# Antibody variants against Exodeoxyribonuclease VIII

A phenylalanine on a target helix marked this site, forming a hydrophobic patch a few turns from a run of acidic side chains. The target was Exodeoxyribonuclease VIII from Pseudomonadota, possibly a single domain, and the binder was an antibody Fv.

Target sequence: MKNKAVRQYHLADHRNRVEAAINSLPNPGDPEAAESFAKAEGVLNTAKRYLGDELYDQFRITLDDMKPEYVG

Starting design: VH: EVQLVQSGAEVKKPGSSVKVSCKASGGTFSTQSVSWVRQAPGQGLEWMGVIYAKYGKANYAQKFQGRVTITADESTSTAYMELSSLRSEDTAVYYCARKGKPEEGKKKQTYWGQGTLVTVSS VL: NFMLTQPHSVSESPGKTVTISCTRSSGSFSNKFIQWYQQRPGSAPTTVIYYGSQRSSGVPDRFSGSIDSSSNSASLTISGLKTEDEADYYCQSFDILTITWVFGGGTKLTVL

Predicted starting complex, target first:
């Protein structure tokens, strides 16, 4: 990132994208649960370079905790 | 199914510390979080913190930051909560709580220990 | 960061239906992070609803949970009330940004 304001904008944008992806997940028993979970993981992976280590780790831990119910 | 068994009641003096244990039956904490929640007499539930044993990471409620330490021993499937600099307002029942494991029917329902009464009096 | 507000008490007669609300002060609920706990006098809490609407093992189907996005609230509904339902009920949510649990203040249900 070239300056602080641009970096803060990208952090907020990607944080919001990850949060929305998690909040929009269907229930684990629903027909598209596994596919939607994989999509949320993809959103987090794309966001990694913008979030910083601490926030990325928090989202990663949250998804890892949920994963067995979504993908088995 | 999942059983969480906590250590027995304790009576402590102000300024001392208490360490409460929480042992899980039939498993480990390696993939599960363990939270600690307390309840003062006649009051509601108050979250103290959580440990994610797999990551070796604990997170604490700001109110308890600096006074609480939450740890886990995977070899004994036991979580611990230590609260230091005790005051009379720390008199409460302390509960551990853990989410269900995938092998327990793929349910993330929370399982609670029986509670540990800690009384702080002079 | 946010607070969860529940009514302090509710009461209703056996066989009737009661709804206990849980309103979040800021931000939107996620149904993945709404749990409801039942605590009978002298006992530890037990989970009755997780993921906002999923019943825990052994919980009768007369217990149900829902979320209303327009009012930013979750609800626990108990139909066919029985005297054994008399307990304190807590809602709980999770802040994914800070990894913190937030409890509602609890609701005492009296079955008269």
């Amino acid at each position: 990132m070239k300056n602080k304001a641009v970096r803060q904008y990208h952090l907020a944008d990607h944080r919001n994208r990850v949060e929305a992806a998690i909040n929009s997940l269907p229930n684990p028993g629903d027909p598209e649960a596994a596919e939607s979970f994989a999509k949320a993981e993809g959103v987090l992976n794309t966001a990694k370079r913008y979030l910083g280590d601490e926030l990325y780790d928090q989202f990663r831990i949250t998804l890892d905790d949920m994963k067995p119910e979504y993908v088995g | 199914e999942v059983q969480l068994v906590q250590s027995g009641a304790e009576v402590k003096k102000p300024g001392s510390s208490v360490k409460v244990s929480c042992k899980a039956s039939g498993g480990t904490f390696s993939t599960q979080s363990v939270s600690w929640v307390r309840q003062a007499p006649g009051q509601g539930l108050e979250w103290m913190g959580v440990i994610y044993a797999k990551y070796g990471k604990a997170n604490y409620a700001q109110k308890f930051q600096g006074r609480v330490t939450i740890t886990a021993d995977e070899s004994t499937s036991t979580a611990y909560m230590e609260l230091s600099s005790l005051r009379s307002e720390d008199t409460a029942v302390y509960y551990c709580a853990r989410k269900g494991k995938p092998e327990e029917g793929k349910k993330k329902q929370t399982y609670w220990g029986q509670g540990t009464l800690v009384t702080v009096s002079s | 960061n946010f607070m969860l507000t529940q009514p302090h008490s509710v009461s209703e007669s056996p066989g009737k239906t009661v709804t206990i609300s849980c309103t979040r002060s800021s931000g939107s609920f996620s149904n993945k992070f709404i749990q409801w706990y039942q605590q009978r006098p002298g006992s530890a809490p037990t989970t009755v609803i997780y993921y906002g609407s999923q019943r825990s093992s052994g919980v009768p189907d007369r217990f149900s949970g829902s979320i209303d996005s327009s009012s930013n609230s979750a609800s626990l509904t108990i139909s066919g009330l029985k005297t054994e339902d008399e307990a304190d009920y807590y809602c709980q949510s999770f802040d994914i940004l800070t990894i913190t649990w937030v409890f509602g203040g609890g609701t005492k249900l009296t079955v008269l």

Nothing was measured in a lab: structures and outcomes alike came from a predictive model. Numbering runs sequentially along each chain. Binder residues are labelled heavy or light, and all others are the target's.

At the start, the light chain covered Phe59 and Ile22, while heavy-chain lysines met Asp65. Each step was compared with the parent, the best design so far, and only improvements were carried forward.

## Step 1

Light Ser30→Thr + light Leu97→Val left predicted binding about the same. The hydrogen bond from light Ser30 to Asn23 disappeared, and the shorter valine gave up packing against Arg15 and Phe59. Light Phe94 settled against Thr62, perhaps compensating.

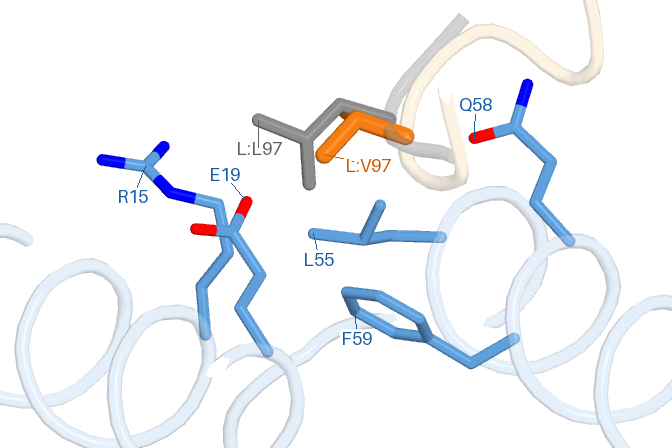
Light Leu97→Val near Arg15 and Phe59, with the old side chain gray, the new orange and target residues blue. Each close-up shows one of several predicted models, with close polar atoms joined by dashes; a bond that most other predictions lack is treated as absent in the text.

## Step 2

Light Lys32→Asn + light Tyr51→Asp was less likely to bind, by the model. The lysine had hydrogen-bonded to the backbone of Asn23 and Leu25, while the tyrosine lay against Pro28 and bonded to Glu69. The variant could not be placed reliably, so its contacts were unknown.

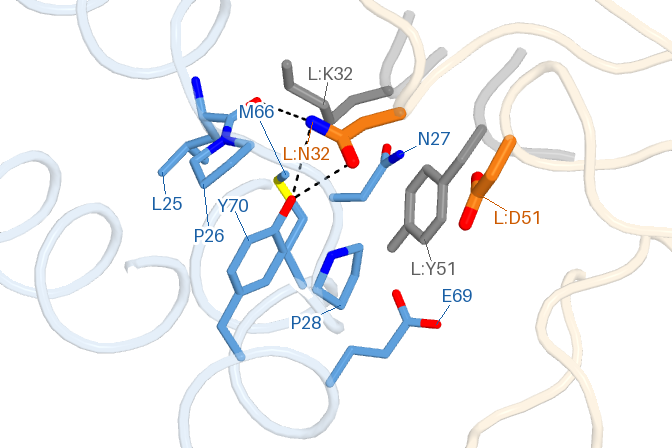
Light Lys32→Asn + light Tyr51→Asp near Leu25, Pro28 and Glu69.

## Step 3

Heavy Lys108→Arg + light Tyr51→Asp made little difference to the model. The salt bridge from heavy 108 moved from Asp65 to Glu69, possibly offsetting the like charge that light Asp51 brought near Glu69. Tolerance of this aspartate suggested, without proof, that losing light Lys32 had mattered in step 2.

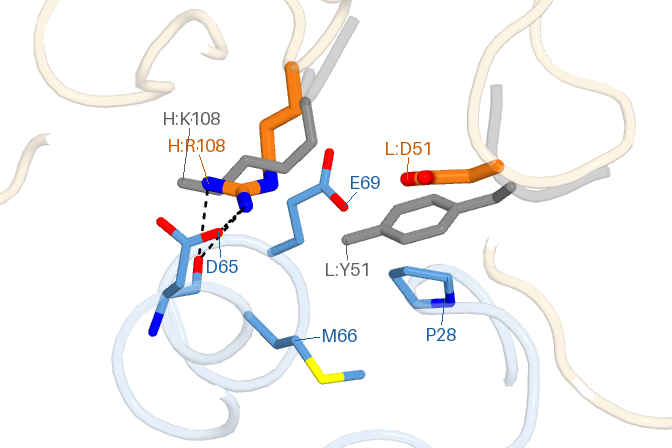
Heavy Lys108→Arg + light Tyr51→Asp near Asp65 and Glu69.

## Step 4

With light Phe94→Leu + light Leu97→Phe, modelled binding held level. Light 94 only grazed Thr62 either way. Light Phe97 kept Arg15 and Phe59, adding Glu19 packing and a backbone hydrogen bond to Gln58, with no evident benefit.

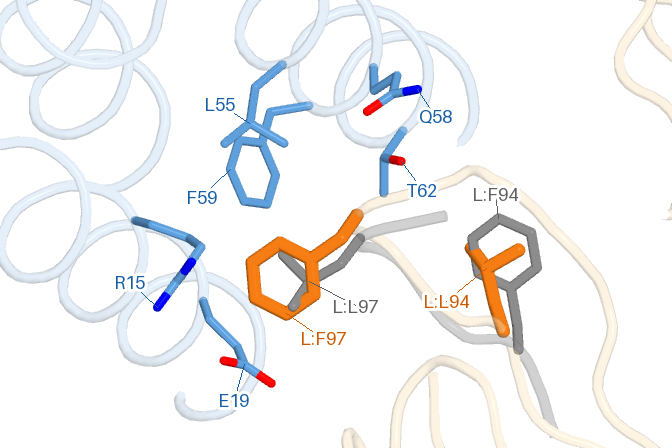
Light Phe94→Leu + light Leu97→Phe near Arg15, Phe59 and Thr62.

## Step 5

Heavy Thr31→Tyr + light Ser53→Lys was about as likely to bind as the parent, by the model. These peripheral positions had brushed Asp65 and Asn27, respectively. Neither replacement found a steady partner, although heavy Lys57 gained contact with Ile61.

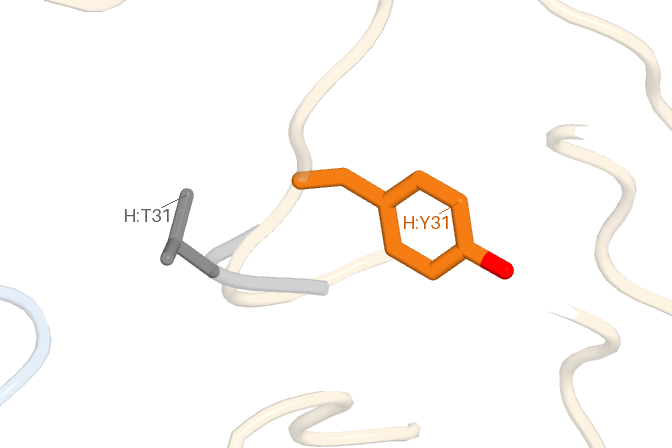
Heavy Thr31→Tyr, with no target residue close enough to draw.

## Step 6

Light Ser30→Tyr + light Lys32→Ile + light Phe33→Pro lowered the predicted likelihood of binding. The original residues had held Ile22, Asn23 and Leu25, and no dependable pose emerged without them. Isoleucine cannot supply lysine's side-chain hydrogen bonds, and proline may have distorted the loop, but the effects were inseparable.

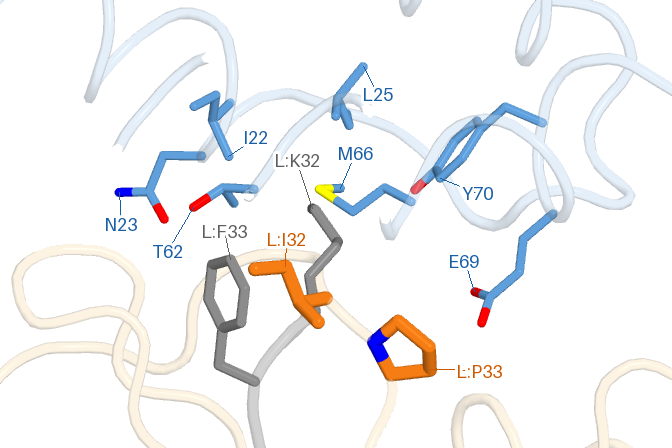
Light Lys32→Ile + light Phe33→Pro near Ile22, Asn23 and Leu25.

## Step 7

The model rated heavy Tyr55→Ile + light Tyr51→Ile less likely to bind. Heavy Tyr55 had covered Ile61 and bonded to Asp64, much as light Tyr51 did with Pro28 and Glu69. The new arrangement was uncertain, but removing hydrogen-bond donors beside both carboxylates plausibly hurt.

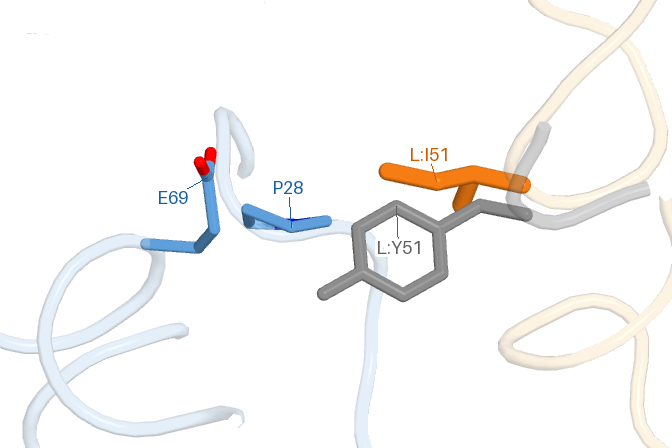
Light Tyr51→Ile beside Pro28 and Glu69.

## Step 8

Heavy Lys99→His + heavy Lys106→Asp + light Lys32→Trp made binding less likely in the model, which settled on no clear pose. Heavy Lys99 had formed a salt bridge with Asp65, heavy Lys106 had skimmed Glu69, and light Lys32 had bonded to target backbone. Stripping positive charge probably suited this acidic surface poorly.

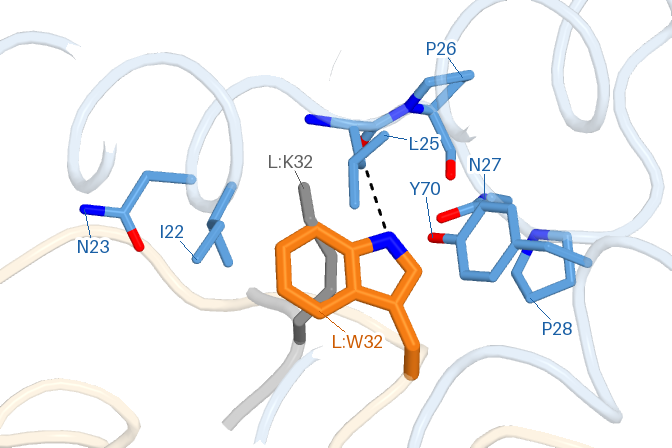
Light Lys32→Trp near Asn23, Leu25 and Tyr70.

## Step 9

After heavy Thr31→Lys + light Ile96→Asn, the predicted chance of binding fell. The threonine had hardly reached Asp65, whereas the isoleucine had nestled among Glu19, Ile22 and Phe59. A polar amide in that largely hydrophobic patch seemed the likelier cause, though no trustworthy structure confirmed it.

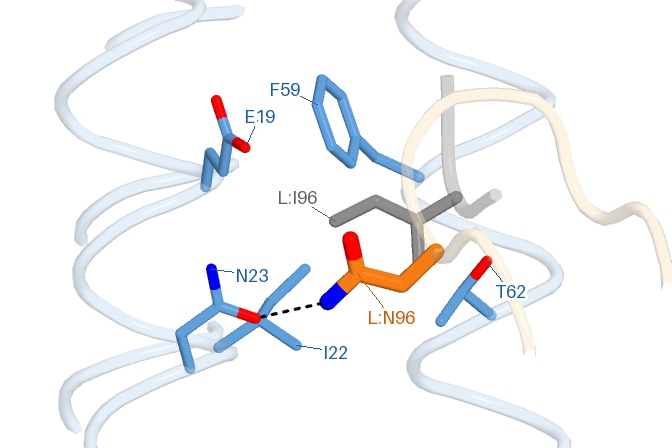
Light Ile96→Asn near Glu19, Ile22 and Phe59.

## Step 10

Heavy Lys107→Arg + light Ile99→Gln was more likely to bind, by the model, and became the parent. The glutamine retained packing against Gln58 and added hydrogen bonds to its backbone and to Thr62. The arginine rested on Glu69, which the lysine had only grazed. Either gain may have outweighed light Ile96 losing Glu19.

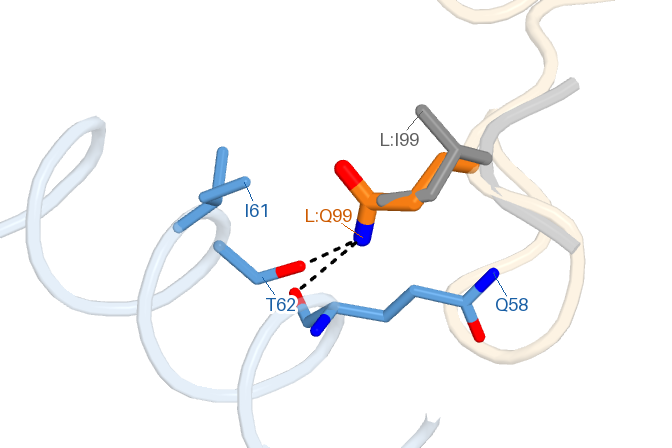
Light Ile99→Gln beside Gln58, Ile61 and Thr62.

## Step 11

Light Phe33→Val + light Gln54→Arg was predicted to be far less likely to bind, with no reliable placement. The ring had spanned Ile22, Thr62 and Met66, while the glutamine had scarcely met Asn27. Valine was probably too small to bridge the helices.

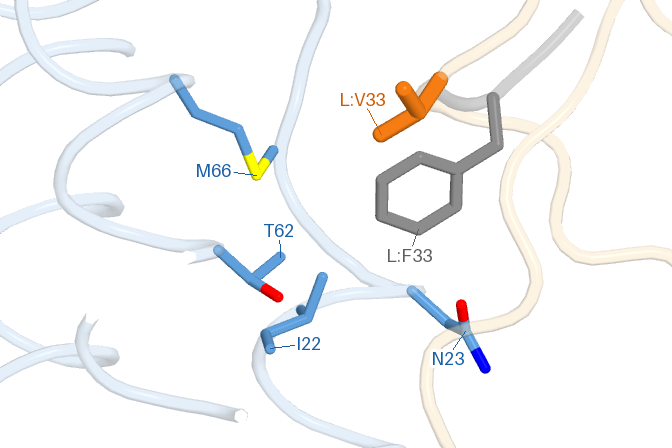
Light Phe33→Val near Ile22, Thr62 and Met66.

## Step 12

Heavy Tyr55→His + light Ser30→Asn raised the modelled likelihood of binding, and both substitutions were kept. Histidine preserved the Ile61 contact and Asp64 hydrogen bond while also packing against Asp64. Asparagine traded serine's bond to Asn23 for packing there and a bond to the Glu19 backbone. Light Asn31, light Tyr51 and light Gln54 gained hydrogen bonds to Asn23, Glu69 and Asn27, respectively.

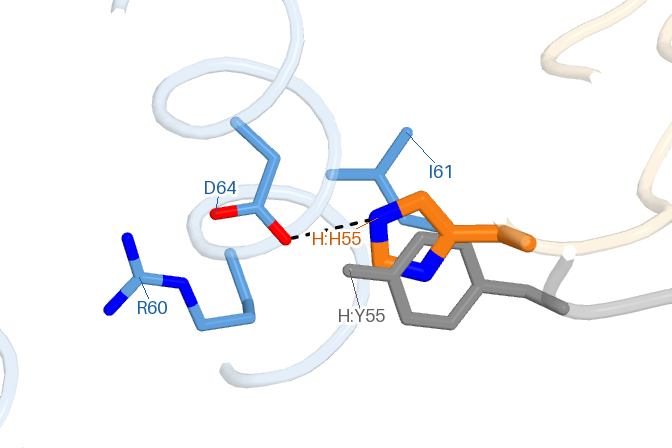
Heavy Tyr55→His beside Arg60, Ile61 and Asp64.

## Step 13

With light Asn31→Arg + light Phe33→Val, the model found binding far less likely and gave no credible pose. The asparagine had hydrogen-bonded to Asn23. The valine was shared with step 11, again implicating the loss of the ring over Ile22, Thr62 and Met66.

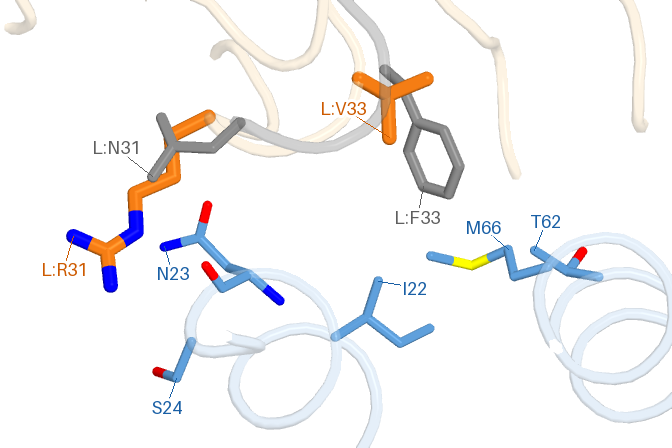
Light Asn31→Arg + light Phe33→Val, laid onto the parent's pose, near Ile22, Asn23 and Met66.

## Step 14

Light Asn31→Ser + light Gln99→Met gave a new parent, more likely to bind by the model. Serine kept the hydrogen bonding to Asn23 and extended it to that residue's backbone. Methionine gave up glutamine's hydrogen bonds but lay across Gln58 and Ile61, suggesting that those bonds were dispensable. Light Gln54 exchanged its Asn27 bond for packing against Pro28.

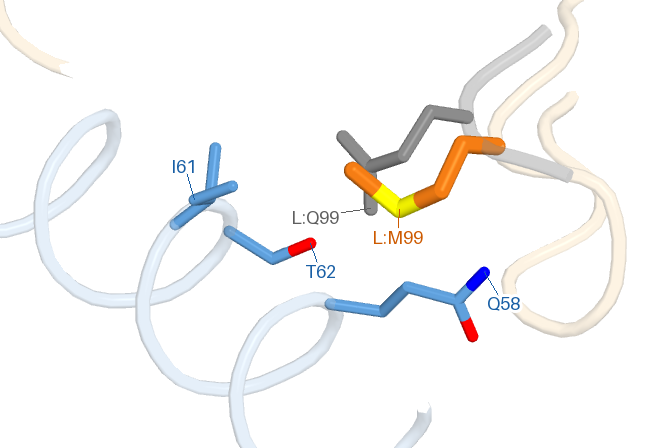
Light Gln99→Met beside Gln58, Ile61 and Thr62.

## Step 15

Light Leu97→Ser + light Met99→Phe left the prediction essentially unchanged. Serine replaced loose contacts with a backbone hydrogen bond to Arg15, and phenylalanine covered Leu55, Gln58 and Phe59. Losses elsewhere may have cancelled these gains, including the salt bridge from heavy Lys99 to Glu69 and the bond from light Asn30 to Glu19.

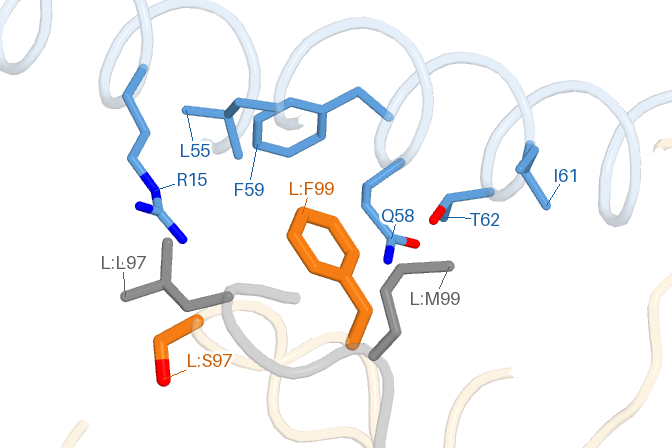
Light Leu97→Ser + light Met99→Phe near Arg15, Leu55 and Phe59.

## Step 16

Light Asn30→Ser + light Gln54→Asn + light Met99→Leu sharply reduced the computed likelihood of binding. Serine bonded to Asn23 instead of Glu19, asparagine bonded to Asn27 but left Pro28, and leucine kept methionine's partners. Light Ser31 lost its hydrogen bonds to Asn23, which may have contributed, though the contacts did not fully explain so large a drop.

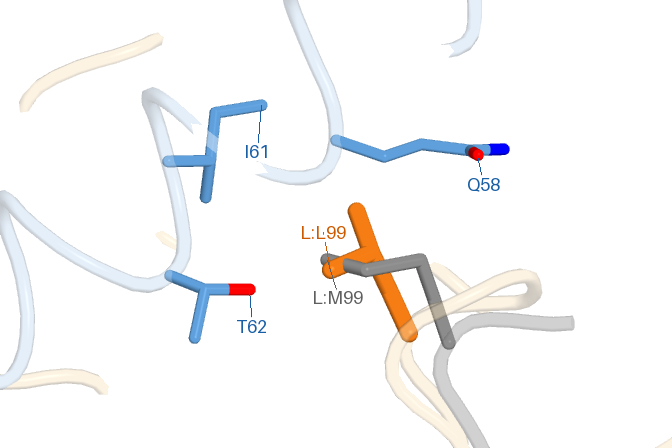
Light Met99→Leu beside Gln58, Ile61 and Thr62.

## Step 17

Light Asn30→Ser + light Leu97→Ser was about level with the parent in the model. Light 30 switched from the backbone of Glu19 to that of Asn23, and light Ser97 again bonded to Arg15. Light Ser30 alone therefore seemed insufficient to explain step 16.

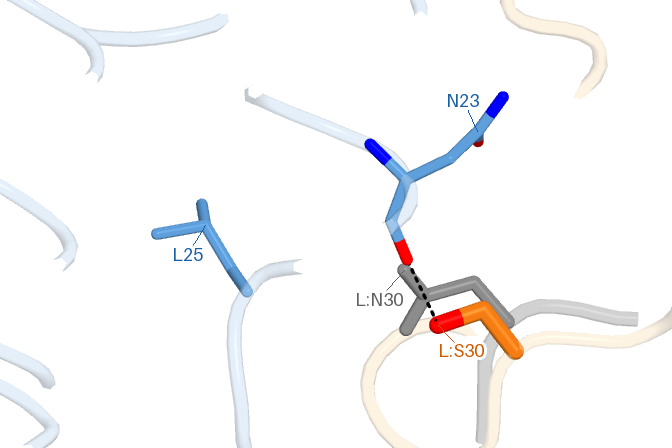
Light Asn30→Ser near Asn23 and Leu25, with the parent laid onto the new pose.

## Step 18

Heavy Pro102→Met + light Ser31→Arg + light Met99→Phe was more likely to bind, by the model, and was retained. Heavy 102 shifted from Pro68 to Pro28 and Glu69, and heavy Arg107 gained a salt bridge with Glu69. Light Phe99 kept Gln58 and exchanged Ile61 for Leu55 and Phe59, as it had without net benefit in step 15, so it could not take sole credit. Light Arg31 kept only its backbone bond to Asn23, and its tolerance here further implicated the valine in step 13.

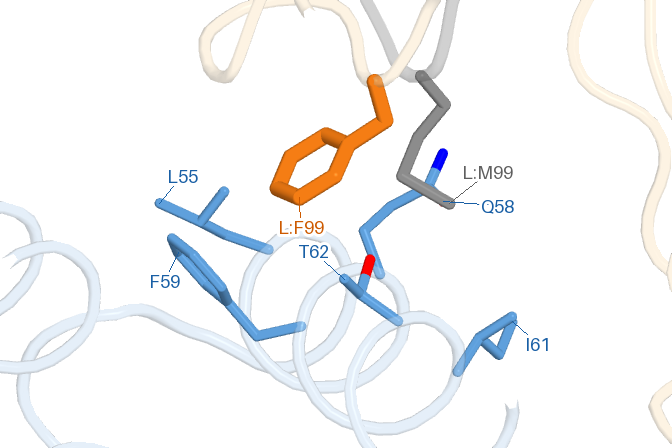
Light Met99→Phe beside Leu55, Gln58 and Phe59.

## The resulting design

Step 18 gave the best design, far more likely to bind than the start, by the model. It carried heavy Tyr55→His + heavy Pro102→Met + heavy Lys107→Arg + light Ser30→Asn + light Asn31→Arg + light Ile99→Phe.

Final sequence: VH: EVQLVQSGAEVKKPGSSVKVSCKASGGTFSTQSVSWVRQAPGQGLEWMGVIYAKHGKANYAQKFQGRVTITADESTSTAYMELSSLRSEDTAVYYCARKGKMEEGKRKQTYWGQGTLVTVSS VL: NFMLTQPHSVSESPGKTVTISCTRSSGSFNRKFIQWYQQRPGSAPTTVIYYGSQRSSGVPDRFSGSIDSSSNSASLTISGLKTEDEADYYCQSFDILTFTWVFGGGTKLTVL

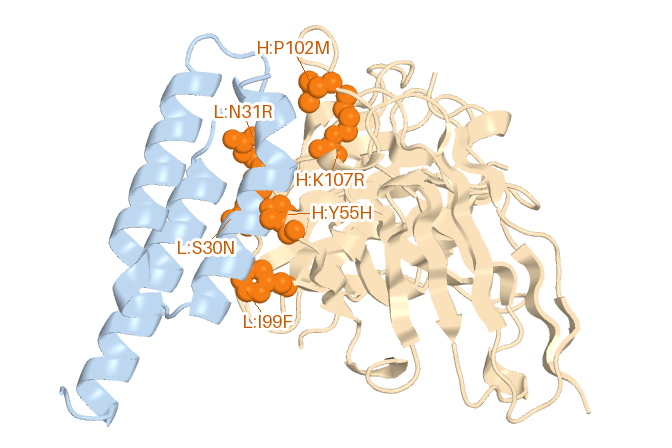
The final complex, with the target pale blue, the binder pale orange and side chains that differ from the start as orange spheres.

## What this target wants

The predictions favored hydrophobic cover across the helices: an aromatic ring at light 33 over Ile22 and Thr62, isoleucine at light 96 against Phe59, and a sizeable side chain such as phenylalanine at light 99 along Gln58. Near Asn23 and Leu25, they favored hydrogen bonding from light 30 and light 31, with lysine at light 32.

Along Asp64, Asp65 and Glu69, they favored positive charges at heavy 99 and heavy 107, and hydrogen-bonding rings at heavy 55 and, less strictly, light 51. Light 97 tolerated varied side chains.

Because substitutions always came in groups, these preferences remained inferences. The predictions argued against shrinking light 33, making light 96 polar, replacing light Lys32, or removing positive charges and hydrogen-bond donors opposite the acidic stretch.